# Fitting a nanobody to a NifU-domain protein

How do you cover a patch of greasy side chains when charged ones lie all around it? That is the problem posed by a largely helical site on our target, the NIF system FeS cluster assembly NifU C-terminal domain-containing protein from Theileria orientalis. Burying nonpolar surface is generally favorable, but every polar group that loses its water needs a new partner.

Here is the target: MRPFRGFSSKAVIPESYSEQETEVVESIKMLIEKRIRPVIQQDGGDVSFVSYDPSTVGYVYVKLSGACVGCVQSDITLKHMIQGMLCHYLDEITAVYSVDDDNNIITSSSANY

And here is the starting nanobody: QVQLVEYGGGSVQAGGYLRLSCVASGSIDSFFSMGWYRQAPGKERELVASILFYDKTKYADSVKGRFTISRDNAKNTVYLQMNSLKPEDTAVYYCAASRSLRRRYAYWGQGTQVTVSS

Here is the predicted structure of the unmutated complex.
Amino acid sequence: MRPFRGFSSKAVIPESYSEQETEVVESIKMLIEKRIRPVIQQDGGDVSFVSYDPSTVGYVYVKLSGACVGCVQSDITLKHMIQGMLCHYLDEITAVYSVDDDNNIITSSSANY
Amino acid sequence: QVQLVEYGGGSVQAGGYLRLSCVASGSIDSFFSMGWYRQAPGKERELVASILFYDKTKYADSVKGRFTISRDNAKNTVYLQMNSLKPEDTAVYYCAASRSLRRRYAYWGQGTQVTVSS
Repeated sequence: MRPFRGFSSKAVIPESYSEQETEVVESIKMLIEKRIRPVIQQDGGDVSFVSYDPSTVGYVYVKLSGACVGCVQSDITLKHMIQGMLCHYLDEITAVYSVDDDNNIITSSSANY
Repeated sequence: QVQLVEYGGGSVQAGGYLRLSCVASGSIDSFFSMGWYRQAPGKERELVASILFYDKTKYADSVKGRFTISRDNAKNTVYLQMNSLKPEDTAVYYCAASRSLRRRYAYWGQGTQVTVSS
């Protein structure tokens, strides 16, 4: 078994975005600010945008903070809610991942999908 | 099923102004993008102005500085203020909406005639 289990790769942070990719990033940030953060803040949590990887599949990386940070079940639920919201409006987005302060993707070694 | 209805078309002399309204039968908060298109006789339909749910706007080069798109979510209405009208602005103006950033506009009004005489 490779040591990759339980701790995955880092978020992809592109050096620059094209004009079209910039519009997607602006849309992600505005969806987070206007539609997602108000819901999460009701429970004492918060979310911030880290990066958008427009390559093959279209991933968004976010950082979760506040009272429920580090609770595996709460993080999974928040990730899926954020993903559902972004994918509803943005065909360019396939999945959302949360990251820690070092931009490592947060996973659980025992987590199932 | 949201329906869009345009109001405010009519005839005006060059240099005049008109304000078009697009009233939705339901909440416009569900749309990611709304906009105005126009089609003159014998020409293809062209985008005039668009507005995203967070008020970012885009304009055709031919109308920049003269036209302003805006919206009022409480009234489920999008506006097009048209100033300094020219005969070249004569067209049928259509309101349109999309649920996503990049998808083709799937919701269209029936159009309203704007005629600018010299």

The structures and binding effects we discuss are all predicted by a model, and none is an experimental finding. Residues are numbered sequentially along each chain, without an antibody scheme.

At the start, the binder's F32 in CDR1 rests on target S27, L31 and Y89. In CDR2, F53 and Y54 share target M30 and K34. In CDR3, L101 lies against target E23, V24 and L90, while R102 and R103 pair with acidic side chains. Each step makes substitutions in the running best nanobody and is compared with it.

## 1. R99G

We begin with R99G in CDR3, and the modelled interface improves. Arginine only grazes target H88 and Y89, as does glycine, but binder R103 gains a hydrogen bond to the backbone of H88. Perhaps removing a long, charged side chain lets the loop settle. We carry R99G forward.

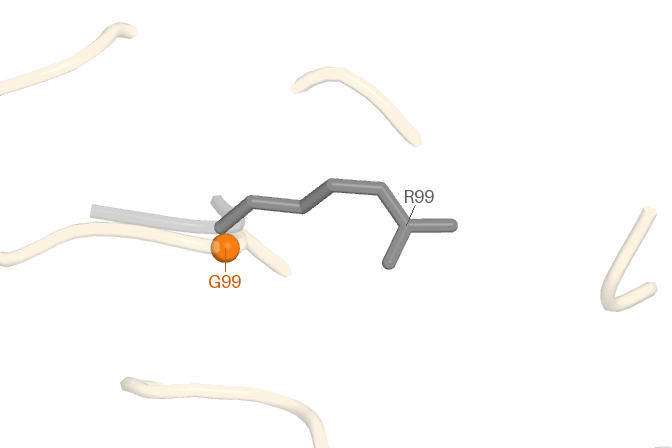
R99G, with the old side chain gray and the new one orange; target residues, blue in close-ups, are too distant to appear here. These views use one predicted model apiece and draw its polar contacts as dashes; the discussion ignores those that don't recur across predictions.

## 2. S30G + F32Q + S100A

With S30G + F32Q + S100A, the design ranks far worse. The model cannot place it reliably, so we have only the old contacts: all three positions meet target Y89, S30 just faintly, and F32 also covers target S27, L31 and L90. Trading that ring for a polar amide is a plausible cause, though we cannot separate the substitutions.

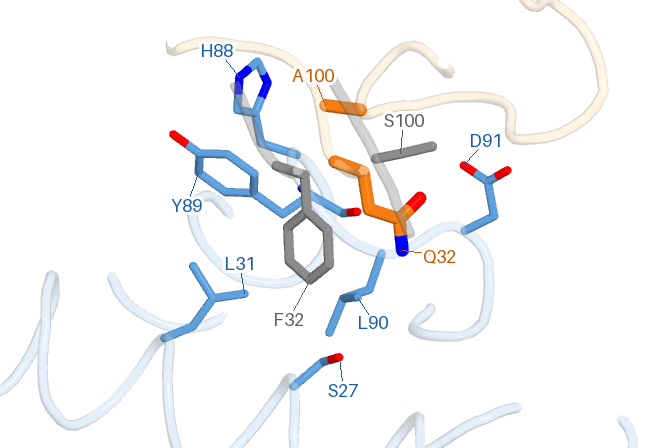
F32Q and S100A with target S27, L31, H88, Y89, L90 and D91.

## 3. Y54I

Y54I is predicted to diminish binding sharply. In the running best this tyrosine leans on target M30; with isoleucine, no dependable arrangement emerges. Hydrophobicity alone seems insufficient, possibly because a short, branched side chain lacks the ring's reach.

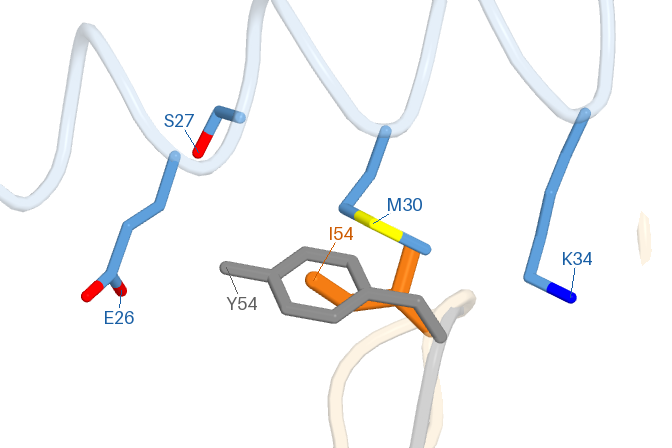
Y54I laid onto the earlier pose, beside target E26, S27, M30 and K34.

## 4. L101A

Next is L101A, and the modelled interface deteriorates greatly. The main-chain hydrogen bond with target Y89 survives, but packing against target E23, V24 and L90 disappears. Binder R102 also loses its bonds to target Q20 and E23, and binder F32 leaves target L31. Alanine appears too small to seat this loop and support its neighbors.

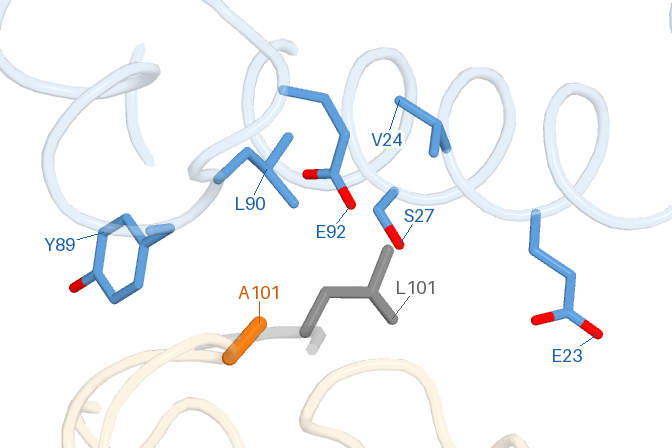
L101A among target E23, V24, S27, Y89, L90 and E92.

## 5. F32W + F53V + L101N

The combination F32W + F53V + L101N ranks better. Tryptophan offers a larger ring to the same partners as phenylalanine. Valine gives up target M30, L31, K34 and R35 and sits against Y89. Asparagine keeps the main-chain bond to target Y89 and the contact with L90, while adding hydrogen bonds to E92 and the backbone of D91. An amide is a reasonable match for that acidic loop.

Elsewhere, binder D29 trades its backbone bond to target R35 for a salt bridge, and the backbones of binder D29 and S30 bond to target Y89 and H88, respectively. Binder K58 loses its salt bridge to target E23, and binder S100 comes off Y89. No single substitution can claim the gain, and all three join R99G in the running best.

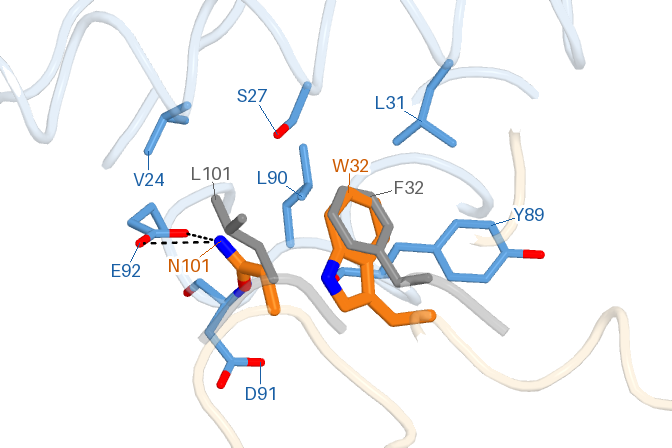
L101N and F32W with target V24, S27, L31 and Y89 through E92.

## 6. D29E + G99D + R103F

D29E + G99D + R103F brings a large drop in predicted binding. Glutamate preserves the contacts of binder D29, D99 finds no lasting partner, and F103 merely brushes target E92. Although binder R102 gains target L90, N101 loses its hold on target Y89 and L90, and S100 loses its hydrogen bond to target D91. Making CDR3 more negative beside an acidic loop may unsettle it.

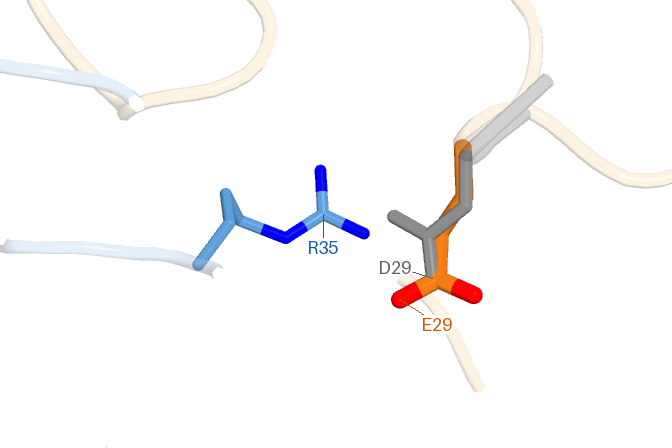
D29E beside target R35.

## 7. G99Q

After G99Q, the modelled interface is essentially unchanged, and we keep glycine. Both residues skim target H88 and Y89, though binder Y54 loses contact with target S27. So step 1 probably owes more to removing arginine than to any special property of glycine.

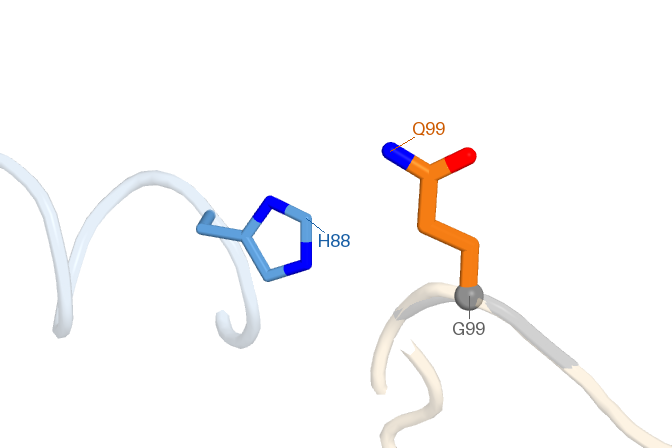
G99Q near target H88.

## 8. S30W + F31M + N101Y

Now take S30W + F31M + N101Y, which ranks far worse. Tyrosine bonds to target E23 and lies against V24, L90 and E92, but forfeits asparagine's hydrogen bonds to the acidic loop. The backbone bond from binder position 30 moves from target H88 to Y89, while position 31 stays peripheral. Binder W32 loses target L90, and V53 loses target Y89. The added bulk may shift the binder, at a cost its new contacts cannot repay.

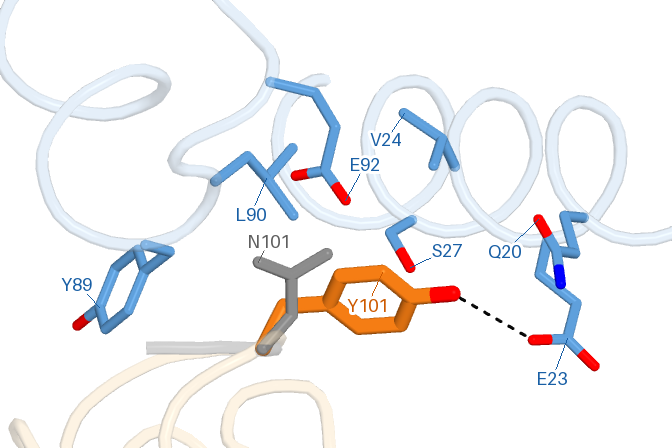
N101Y among target Q20, E23, V24, S27, Y89, L90 and E92.

## 9. D29Q + V53L + S100G

For D29Q + V53L + S100G, predicted binding diminishes steeply. Glutamine removes the charge that pairs with target R35, leucine enlarges the side chain against target Y89, and glycine removes the hydroxyl beside target D91. Any of these could matter, but the new placement is too uncertain to tell.

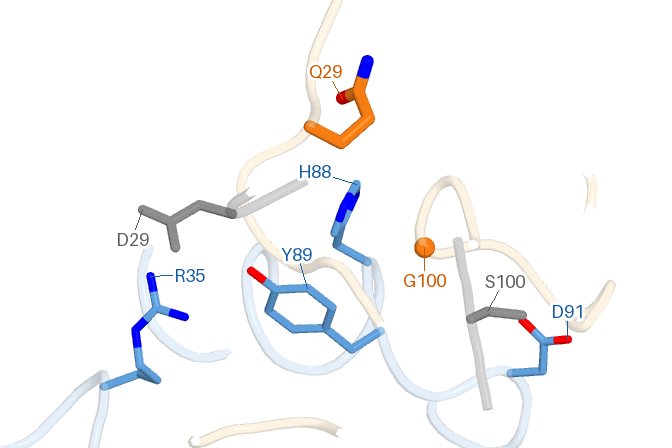
S100G and D29Q laid onto the earlier pose, with target R35, H88, Y89 and D91.

## 10. S30L

On its own, S30L ranks worse. The backbone hydrogen bond to target H88 gives way to glancing contacts with R35, H88 and Y89, and neighboring binder D29 loses its salt bridge. A side chain can apparently matter even where the backbone does the bonding, perhaps by shaping the loop.

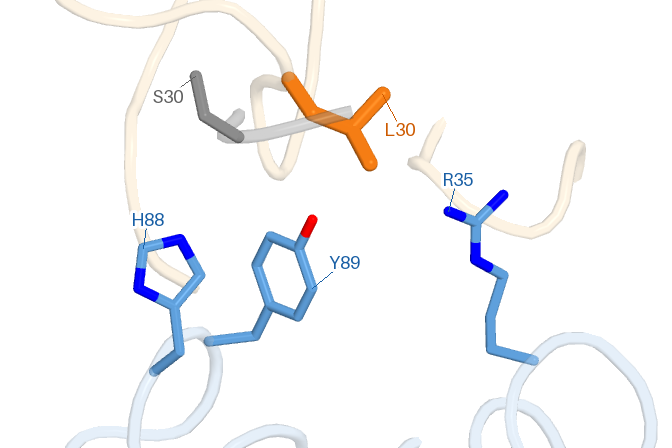
S30L near target R35, H88 and Y89.

## 11. W32Y + V53F + N101L

The modelled interface deteriorates with W32Y + V53F + N101L. Tyrosine adds a hydrogen bond to target S27 but no longer reaches L31 or L90. The restored phenylalanine covers target M30 and L31, while binder Y54 slips from target S27 and L31 toward E26. The restored leucine regains target E23 and V24 but cannot make asparagine's side-chain hydrogen bonds. Binder D29 loses its salt bridge too, so the cost may be spread across all three loops.

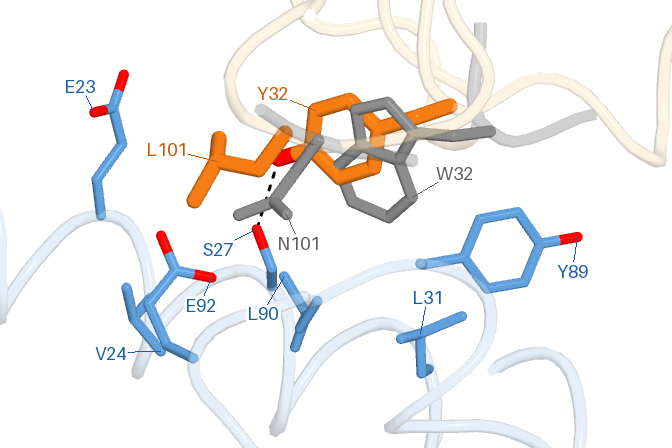
N101L and W32Y with target E23, V24, S27, L31, Y89, L90 and E92.

## 12. D29E + Y54F + R102Y

D29E + Y54F + R102Y ranks far worse, and the model settles on no convincing complex. The first two changes look modest, lengthening an acid and removing a hydroxyl. R102Y removes the positive charge paired with target E92, making it a natural suspect, although nothing here isolates it.

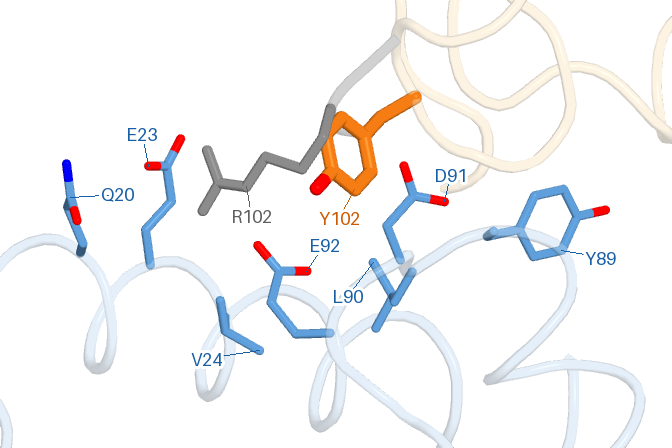
R102Y laid onto the earlier pose, with target Q20, E23, V24 and Y89 through E92.

## 13. V53K + Y54W + G99N

V53K + Y54W + G99N is predicted to diminish binding greatly. Lysine still meets target Y89 but brings a positive charge near target R35, which probably repels it. Tryptophan keeps target M30, L31 and K34 while losing S27, and N99 remains marginal. Binder D29 and S30 also lose their backbone hydrogen bonds.

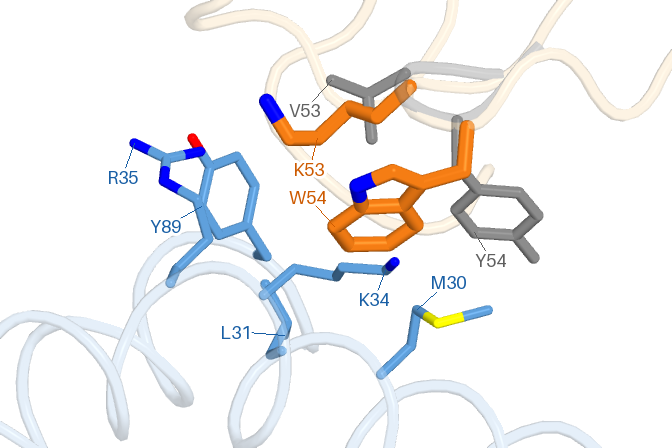
Y54W and V53K with target M30, L31, K34, R35 and Y89, the old binder laid onto the new pose.

## 14. S100V

With S100V, the modelled interface deteriorates severely. Serine hydrogen-bonds to target D91, whereas valine would offer that acid only branched hydrocarbon. A lost bond or crowding could be responsible, but we have no trustworthy structure to check.

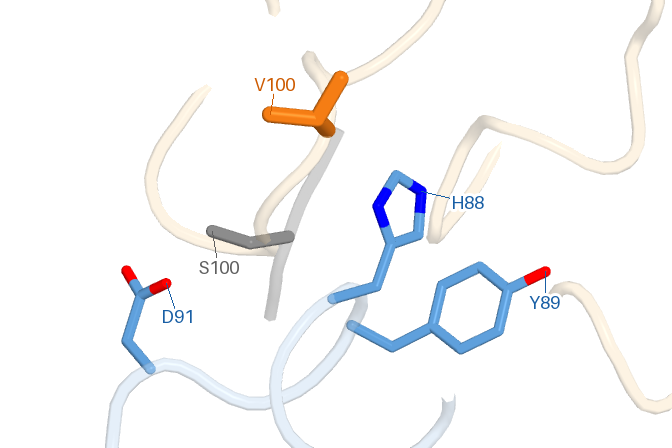
S100V laid onto the earlier pose, beside target H88, Y89 and D91.

## 15. D29Q + V53Q + G99W

Consider D29Q + V53Q + G99W: it ranks far worse. Both glutamines keep contact with target Y89, but neutral Q29 cannot form the salt bridge to target R35. W99 hardly engages the target despite its size, and binder Y54 loses target L31 and K34. The missing charge pair and reduced packing may both contribute.

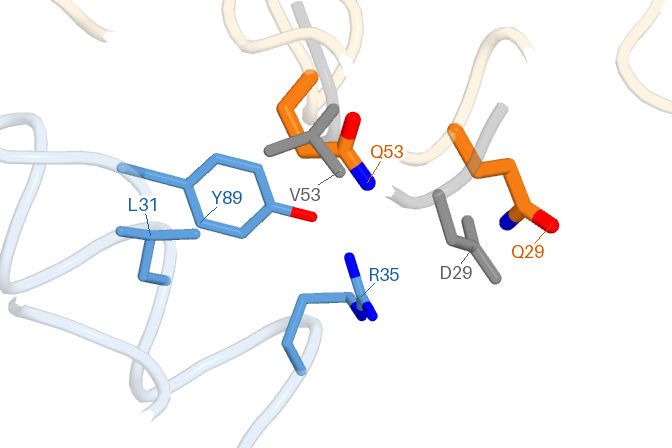
V53Q and D29Q with target L31, R35 and Y89.

## 16. D29S + F31V + Y54K

Predicted binding falls sharply with D29S + F31V + Y54K, and the binder's position is unresolved. Binder F31 has little contact to lose, but serine removes the acid facing target R35, and lysine replaces a well-packed ring with a positive charge near target K34. Both seem poorly suited to this basic stretch of helix.

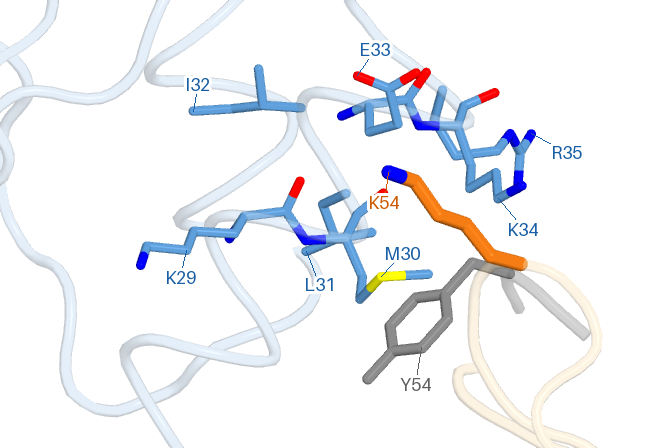
Y54K laid onto the earlier pose, beside target K29 through R35.

## What this target wants

The best design overall comes from step 5 and carries F32W + F53V + R99G + L101N. It ranks better than the start, and its interface is predicted with moderate confidence.

Here is its sequence: QVQLVEYGGGSVQAGGYLRLSCVASGSIDSFWSMGWYRQAPGKERELVASILVYDKTKYADSVKGRFTISRDNAKNTVYLQMNSLKPEDTAVYYCAASGSNRRRYAYWGQGTQVTVSS

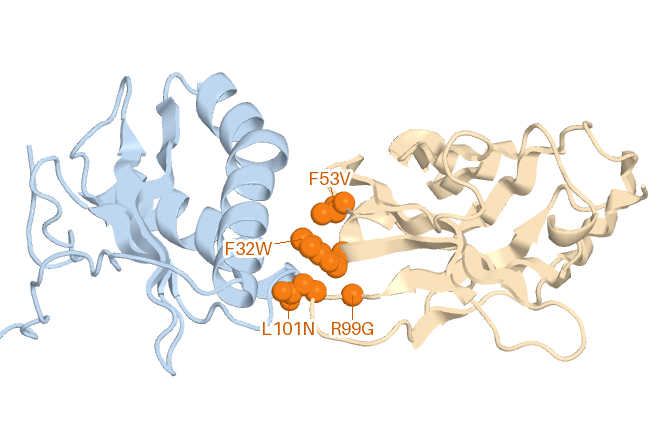
The final complex, with the target pale blue, the binder pale orange and side chains that differ from the start as orange spheres.

The predictions favor aromatic rings over the nonpolar patch: binder W32 across target S27, L31, Y89 and L90, and binder Y54 along target S27, M30, L31 and K34. Beside them, a compact V53 rests on target Y89.

Around that patch, they favor matched polar groups. Binder D29 supplies an acid for target R35, and a small S30 bonds through its backbone to target H88. Facing target D91 and E92, the binder offers a hydroxyl at 100, an amide at 101 and a positive charge at 102. Position 99 accepts glycine or glutamine.

Single substitutions argue against leucine at binder position 30, isoleucine at 54, arginine at 99, valine at 100 and alanine at 101. More tentatively, because the evidence comes from combined substitutions, the predictions favor keeping both salt bridges and keeping positive charge away from target K34 and R35.